# Fitting a minibinder to a Rickettsiales antitoxin

The site on this Rickettsiales antitoxin poses a problem of mixed chemistry. A largely helical surface sets greasy leucines among hydroxyls, amides and charges, with a short loop alongside, so a partner has to cover hydrocarbon without stranding the polar groups beside it.

Target sequence: MNSISGTAFRKNLSSVLNTVENDHVPYLIKRKNHKNIILLTEEEYESTKETLYLLSNLANANRIKKSIEQAKRGEFAKVNLDD

Starting minibinder, 94 residues: SSELRRAIRESAEEVGSPEDLREIESHVKAGRPKAAVRILIDLFGKADTKSLQLFGLKAMAAVVREFMEATGDRSWSLRLLLSGIEEQIAEVSQ

Modelled complex:
């Protein structure tokens, strides 16, 4: 992940914003004694939400199948996972 | 890719329908890899063998990878999606 200090970000504001927009990648802004800030375009934020939704569905389907396989072998699988 | 299309077609008779195949191909042609992956997840979520499950996961990865290669798109969200699919392939393969 690209990263930059808060001081360098202030000096290079337009360059960093252009990189985020053109390269479709986040920037991590690091500040001493402050939380880090992730800089994204709005479009990339929405696209990332869609990706996480897809990955959650995929992971849940595979987890359920694994639990069913264990039950078929007579193992003590107590419950299907909700997530 | 003709290899991807053939694999999906051969598997669709066991887990899905010809309509699902046509919809996936439409999204791939239109440059909408995430929509194609969404349908593949639904289709192969019904797979009842490890072999079909792995076919579905590999098809999902191929859709994303081939789109990125053909267009040069290296967006964070696509790279994250590909990485997540590959992680699931590794888990199922164990």
């Amino acid at each position: 992940m690209n990263s930059i200090s808060g001081t360098a970000f202030r000096k290079n504001l337009s360059s960093v914003l252009n990189t985020v927009e053109n390269d479709h990648v986040p920037y991590l802004i690091k500040r001493k004694n402050h939380k880090n800030i992730i800089l994204l375009t709005e479009e990339e934020y929405e696209s990332t939400k869609e990706t996480l939704y897809l990955l959650s569905n995929l992971a849940n389907a595979n987890r359920i199948k694994k639990s069913i396989e264990q039950a078929k072998r007579g193992e003590f699988a107590k419950v299907n996972l909700d997530d | 890719s003709s290899e991807l299309r053939r694999a999906i077609r051969e598997s669709a008779e066991e887990v899905g329908s010809p309509e699902d195949l046509r919809e996936i191909e439409s999204h791939v042609k239109a440059g909408r890899p995430k929509a194609a992956v969404r349908i593949l997840i639904d289709l192969f979520g019904k797979a009842d063998t490890k072999s079909l499950q792995l076919f579905g996961l590999k098809a999902m990865a191929a859709v994303v990878r081939e789109f990125m290669e053909a267009t040069g798109d290296r967006s964070w969200s696509l790279r994250l999606l590909l990485s997540g699919i590959e992680e699931q392939i590794a888990e199922v393969s164990q």

The structures and binding effects described here are all computed, not measured.

Initially, binder helices 3, 4 and 5 lie against target Thr51, Leu54, Leu55 and Leu58. Toward one end, binder Trp76 and Ser77 meet target His24 and Glu44; toward the other, the binder's backbone hydrogen-bonds to target Lys65.

## Round 1: Leu21→Glu, Lys34→Gln

This pair raises predicted affinity and becomes the running best. Binder position 21, in helix 2, makes no steady target contact either way. In helix 3, Gln34 does what lysine did, hydrogen-bonding to target Ser47 and Thr51 and lying against Glu50 and Leu54, so those bonds need no charge. Elsewhere, binder Trp76 reaches target Ile38, binder Ser77 touches target Thr48, and binder Glu91 forms a salt bridge with target Lys66. Neither mutation can be credited alone.

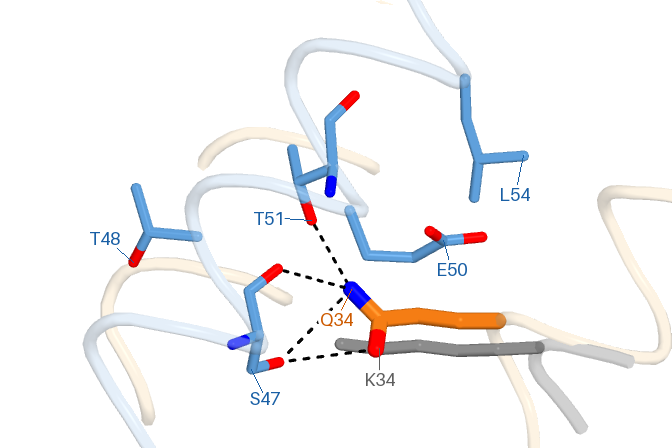
Lys34→Gln beside target Ser47, Glu50, Thr51 and Leu54, with the old side chain gray, the new one orange and target residues blue. Each close-up shows one of several predicted models, with close polar atoms joined by dashes; the description keeps to bonds found in a majority of the models.

## Round 2: Arg74→Gln, Leu81→His

Predicted affinity is far lower, and the pair is dropped. No reliable bound arrangement emerges. The binder's loop residue Arg74 only grazed target His24, whereas Leu81, in helix 5, sat against target Thr51, Leu54 and Leu55. A polar ring in that greasy spot is the likelier culprit.

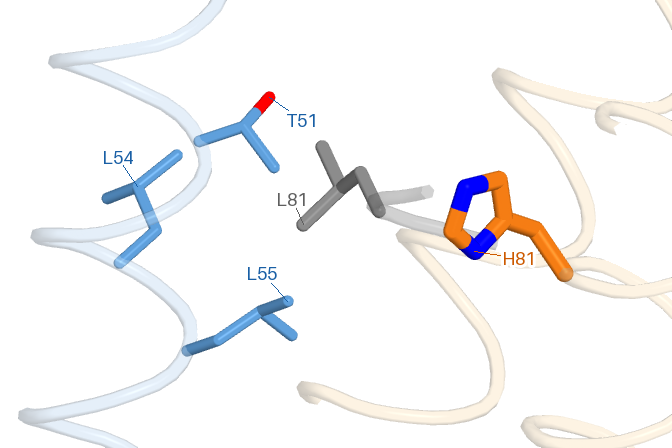
Leu81→His, laid onto the earlier design's pose, with target Thr51, Leu54 and Leu55.

## Round 3: Gly45→Ala

The modelled interaction is essentially unchanged, so glycine stays. Its backbone, in binder helix 3, hydrogen-bonds to target Lys65, which alanine only brushes. Binder Gln88 picks up target Ala59, with no net benefit.

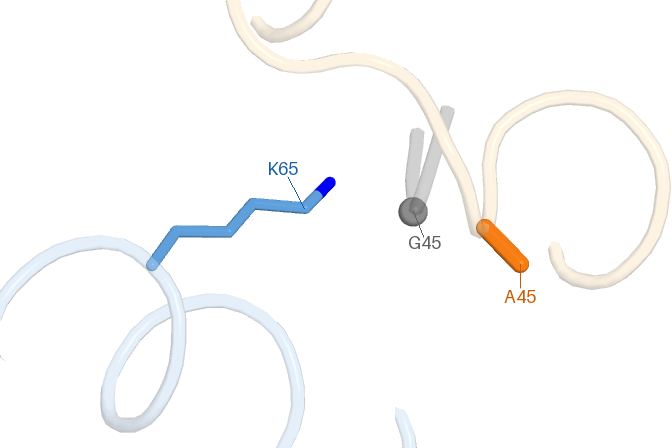
Gly45→Ala next to target Lys65.

## Round 4: Leu57→Ile

With isoleucine the modelled interaction gets stronger, giving a new running best. Both isomers rest on target Leu58 from binder helix 4. Binder Gln88 gains target Ala59, and binder Glu91 adds a backbone hydrogen bond with target Lys66. Branching nearer the backbone may seat the helices better, though the local contact does not show how.

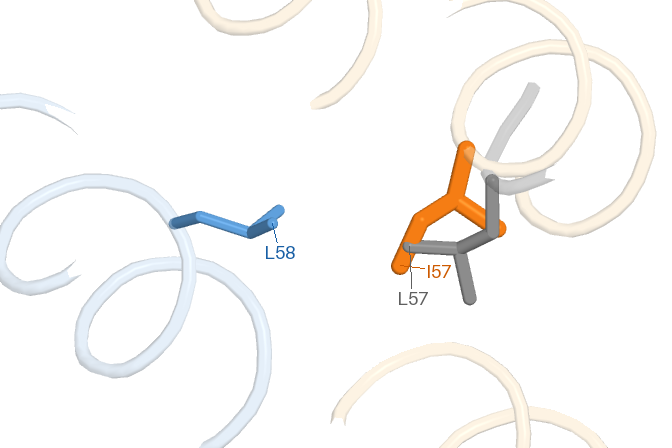
Leu57→Ile against target Leu58.

## Round 5: Phe44→His, Ile57→Tyr

Together these lower predicted affinity, and neither is kept. Phe44, in binder helix 3, covers target Leu58, Ala61, Asn62 and Lys65. Histidine retains Leu58 and Lys65 and hydrogen-bonds to Asn62, but loses Ala61. Binder Tyr57 still meets target Leu58 and also bonds to Asn62, yet the contacts gained in round 4 disappear. Perhaps the bulky tyrosine disturbs the fit.

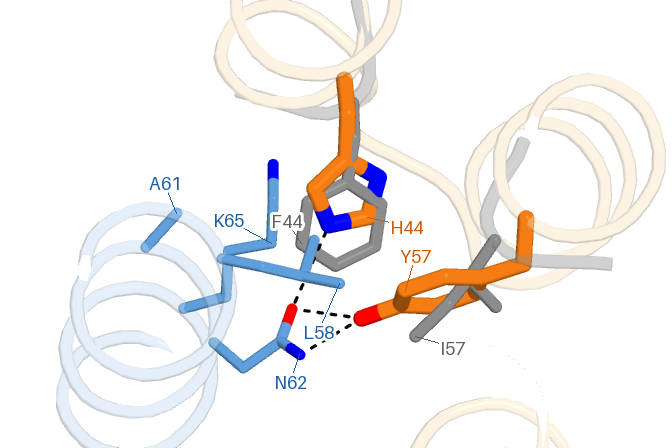
Phe44→His and Ile57→Tyr around target Leu58, Ala61, Asn62 and Lys65.

## Round 6: Phe44→Gln, Gln88→Ser

Predicted affinity holds level, and the running best stands. Binder Gln44 trades the ring's packing for a hydrogen bond to target Asn62, keeping the backbone bond to Lys65. In helix 5, Ser88 loses target Ala59 but still reaches Leu58 and Asn62. Binder Glu91 lets go of target Lys66, while binder Val37 meets target Leu54 and binder Gln53 bonds to target Asn62. Gains and losses apparently balance.

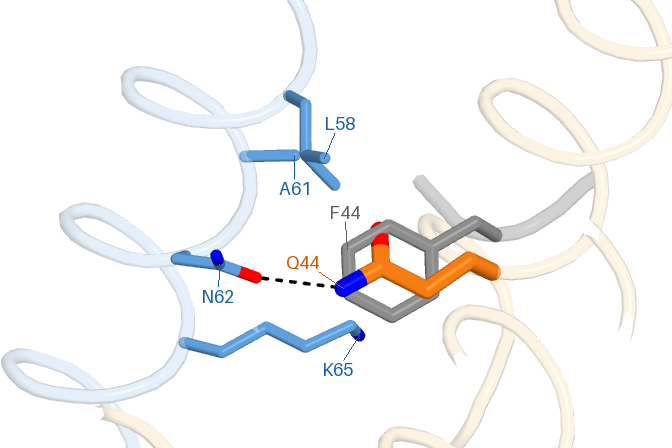
Phe44→Gln near target Leu58, Ala61, Asn62 and Lys65.

## Round 7: Arg79→Tyr, Leu81→Ser

The modelled interaction gets much weaker, and both mutations are discarded. The complex can no longer be placed with confidence. Arg79, in binder helix 5, hardly reached target Val25, while a small serine at 81 would leave target Leu54 and Leu55 poorly covered. As in round 2, suspicion falls on a polar replacement for binder Leu81, though neither round isolates it.

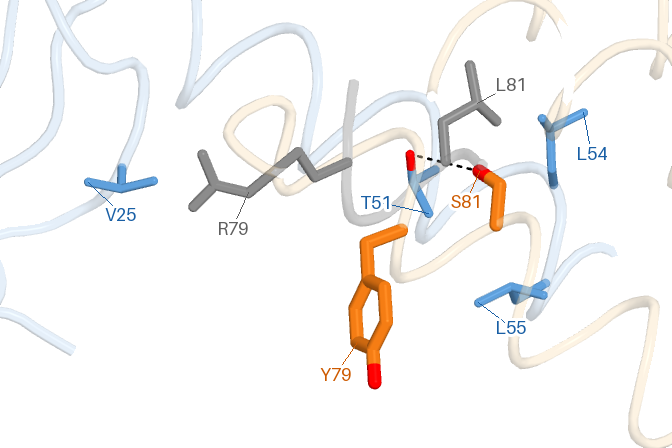
Leu81→Ser and Arg79→Tyr with target Val25, Thr51, Leu54 and Leu55.

## Round 8: Phe44→His, Leu81→Phe

Here predicted affinity stays about the same, so nothing is carried forward. Binder Phe81 keeps leucine's contacts with target Thr51, Leu54 and Leu55, suggesting that hydrophobicity matters more than exact shape. Binder His44 leaves target Leu58 and Ala61 but bonds to Asn62 and holds Lys65. Its tolerance here points toward Tyr57 as the trouble in round 5, although Phe81 could be compensating.

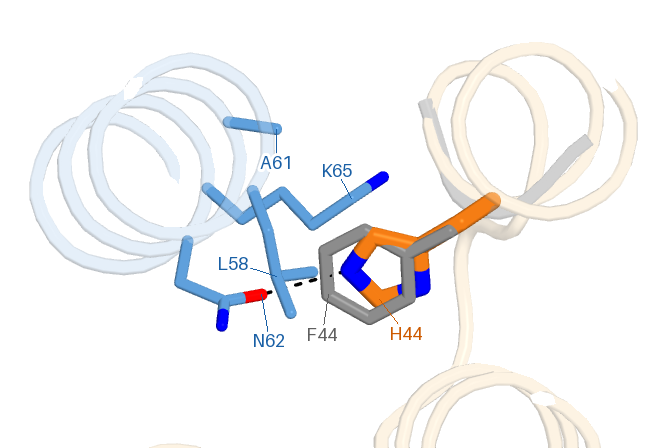
Phe44→His beside target Leu58, Ala61, Asn62 and Lys65.

## Round 9: Trp76→Met

Methionine leaves the modelled interaction much as it was and is not adopted. In binder helix 5, Trp76 lies on target Pro26 and Leu40, with backbone hydrogen bonds to His24 and Glu44. Methionine keeps Pro26 and Glu44, loses the others and picks up Thr48. A flexible hydrophobic chain seems to serve as well as the indole.

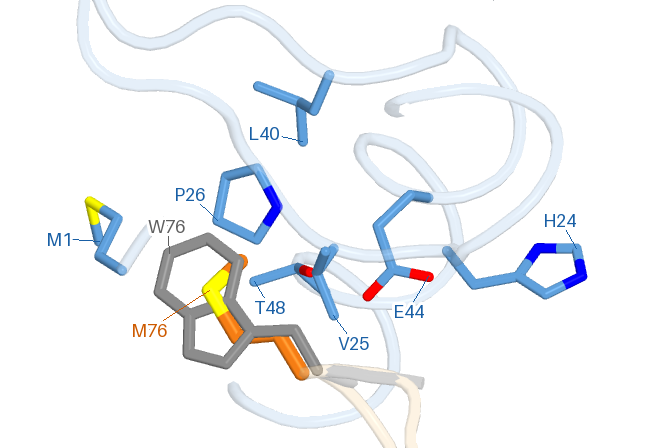
Trp76→Met among target His24, Pro26, Leu40, Glu44 and Thr48.

## Round 10: Glu91→Lys

Reversing this charge makes no real difference to predicted affinity, and glutamate remains. Binder position 91, late in helix 5, loses its salt bridge to target Lys66 but keeps the backbone hydrogen bond. Water may compete for this peripheral ion pair, leaving it worth little.

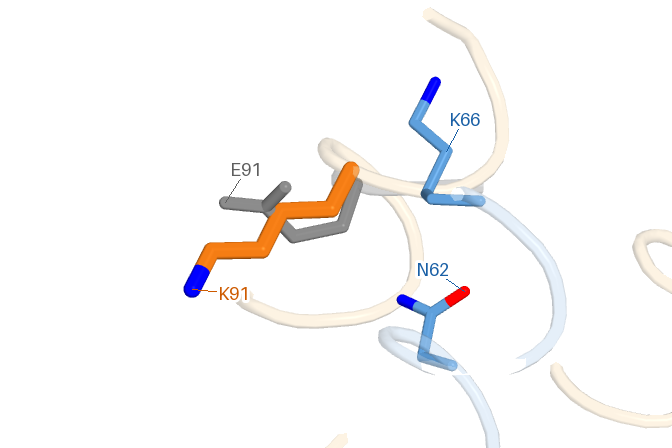
Glu91→Lys near target Asn62 and Lys66.

## Round 11: Ile57→Val, Trp76→Tyr

The pair gives comparable predicted affinity and is set aside. Shorter by a carbon, binder Val57 scarcely reaches target Leu58. Binder Tyr76 behaves like methionine, resting on target Pro26 and Thr48 with a backbone bond to Glu44. Valine shares isoleucine's branching, which may matter more than reach.

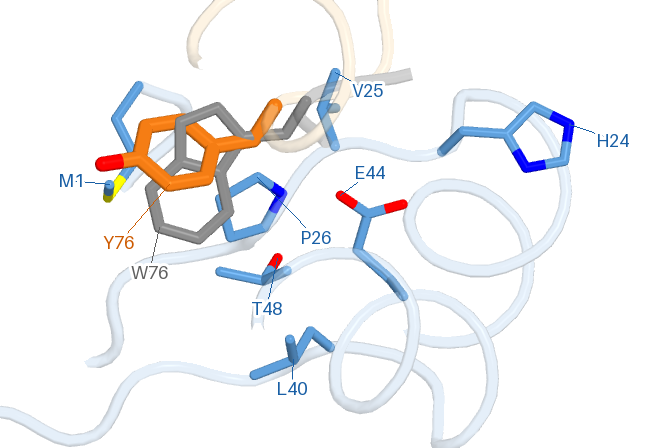
Trp76→Tyr with target His24, Pro26, Leu40, Glu44 and Thr48.

## Round 12: Ser51→Glu, Trp76→Tyr

The modelled interaction is neither stronger nor weaker, leaving the running best in place. Binder position 51, in helix 4, has no lasting target contact before or after. Binder Tyr76 again covers target Pro26 and Thr48, now without either backbone bond, so those bonds look dispensable.

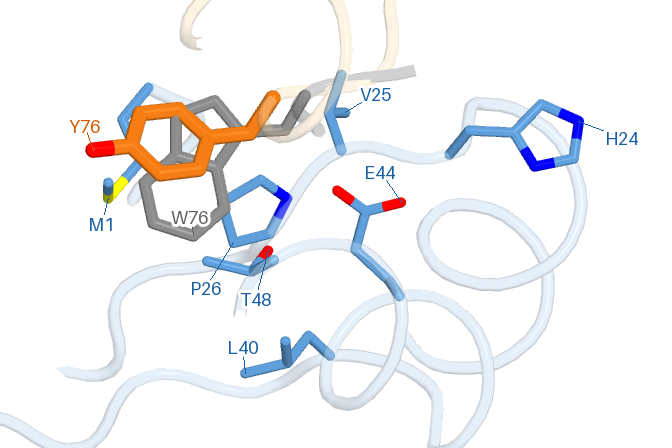
Trp76→Tyr by target His24, Pro26, Glu44 and Thr48.

## Round 13: Ser77→Gly, Gln88→Glu

These mutations weaken the modelled interaction and are not retained. Ser77, in binder helix 5, hydrogen-bonds through its hydroxyl to target Glu44 and Ser47 and nestles against Ser47 and Thr48. Glycine keeps only the backbone bonds to Glu44 and Thr51, and binder Trp76 loses its bond to target His24. Binder Glu88 holds target Leu58 and Asn62 but not Ala59. Losing the serine is a plausible cause, though the new charge may contribute.

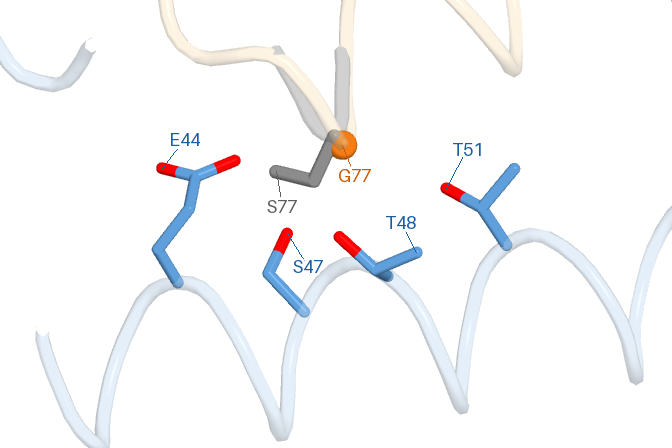
Ser77→Gly facing target Glu44, Ser47, Thr48 and Thr51.

## Round 14: Leu80→Arg

Predicted affinity barely moves, and leucine is kept. Either residue touches target Thr51 from binder helix 5. Arginine's hydrocarbon stem can presumably supply that contact while its charge stays in water.

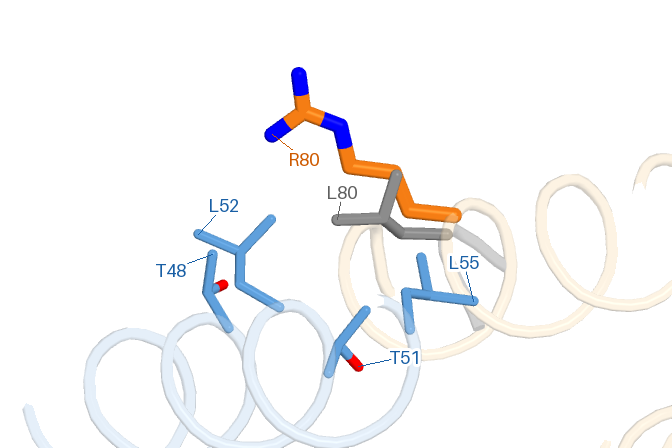
Leu80→Arg near target Thr48, Thr51, Leu52 and Leu55.

## Round 15: Gly45→Ala, Asp73→Phe

Predicted affinity is higher, and this becomes the running best. Binder Ala45 preserves the backbone bond to target Lys65. In the binder loop before helix 5, Asp73 had no steady partner, whereas phenylalanine lies against target His24. Alanine alone was neutral in round 3, albeit before Ile57 arrived, so position 73 probably supplies the gain.

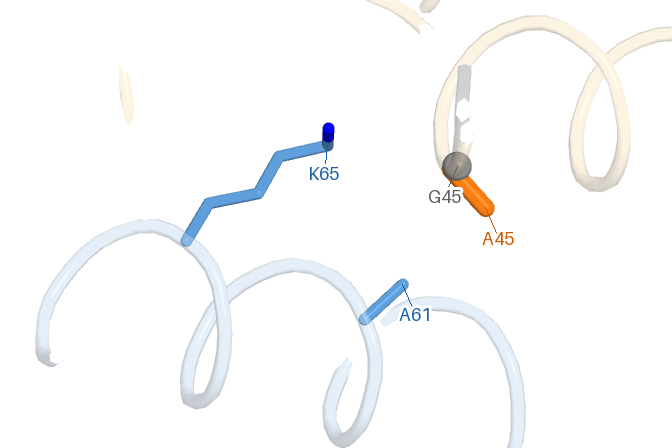
Gly45→Ala beside target Ala61 and Lys65.

## Round 16: Phe44→Leu, Phe73→Asn

The modelled interaction stays roughly level, so both phenylalanines remain. Binder Leu44 keeps only the backbone bond to target Lys65, and binder Glu91 loses its backbone bond to target Lys66. In exchange, binder Gln53 bonds to target Asn62 and binder Trp76 touches target Met1 and Leu40. Binder Asn73 still lies on target His24, so an aromatic ring seems unnecessary; that contact, or shedding aspartate's charge, may be what counts.

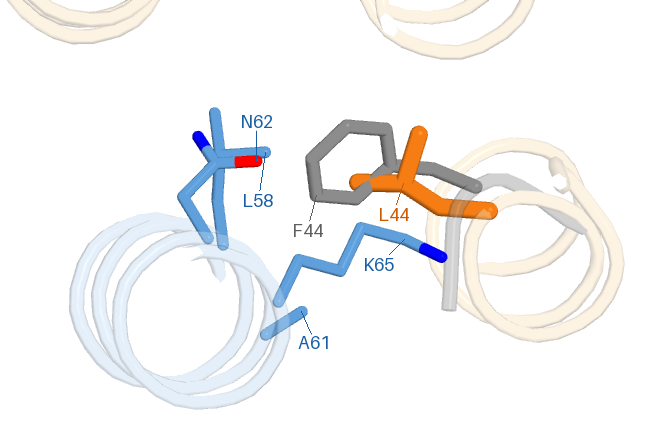
Phe44→Leu with target Leu58, Ala61, Asn62 and Lys65.

## What this target wants

The best design overall comes from round 15 and carries Leu21→Glu, Lys34→Gln, Gly45→Ala, Leu57→Ile and Asp73→Phe. Its interface is modelled with confidence, and its predicted affinity is far higher than at the start.

Final sequence: SSELRRAIRESAEEVGSPEDEREIESHVKAGRPQAAVRILIDLFAKADTKSLQLFGIKAMAAVVREFMEATGFRSWSLRLLLSGIEEQIAEVSQ

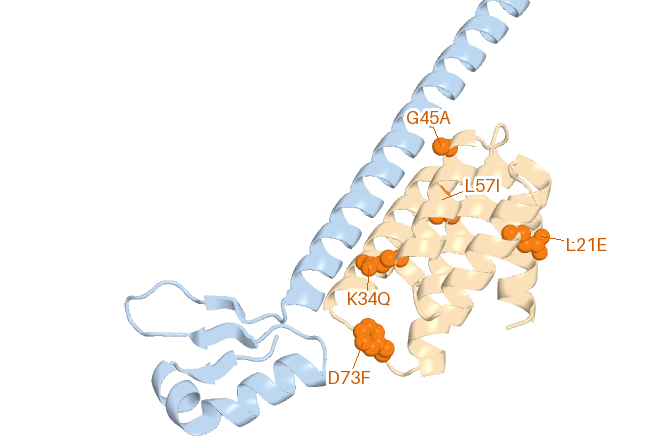
The final complex, with the target pale blue, the binder pale orange and side chains that differ from the start as orange spheres.

The predictions favor a hydrophobic center: leucine or phenylalanine at binder position 81 over target Thr51, Leu54 and Leu55, and a compact, branched residue such as isoleucine at 57 by target Leu58. Binder Arg38, Ile41 and Met60 also cover the target's leucines, but are untested.

Around that center, they favor binder Ser77 bonding to target Glu44 and Ser47, binder Gln34 bonding to target Ser47 and Thr51, and an uncharged residue at binder position 73 against target His24. Binder positions 44, 76, 80 and 91 are permissive, although every variant modelled in contact keeps the backbone bond from 44 to target Lys65 and packing from 76 on target Pro26.

Above all, the predictions argue against polar residues at binder position 81, and less strongly against tyrosine at 57 or glycine at 77, each seen only alongside a second mutation.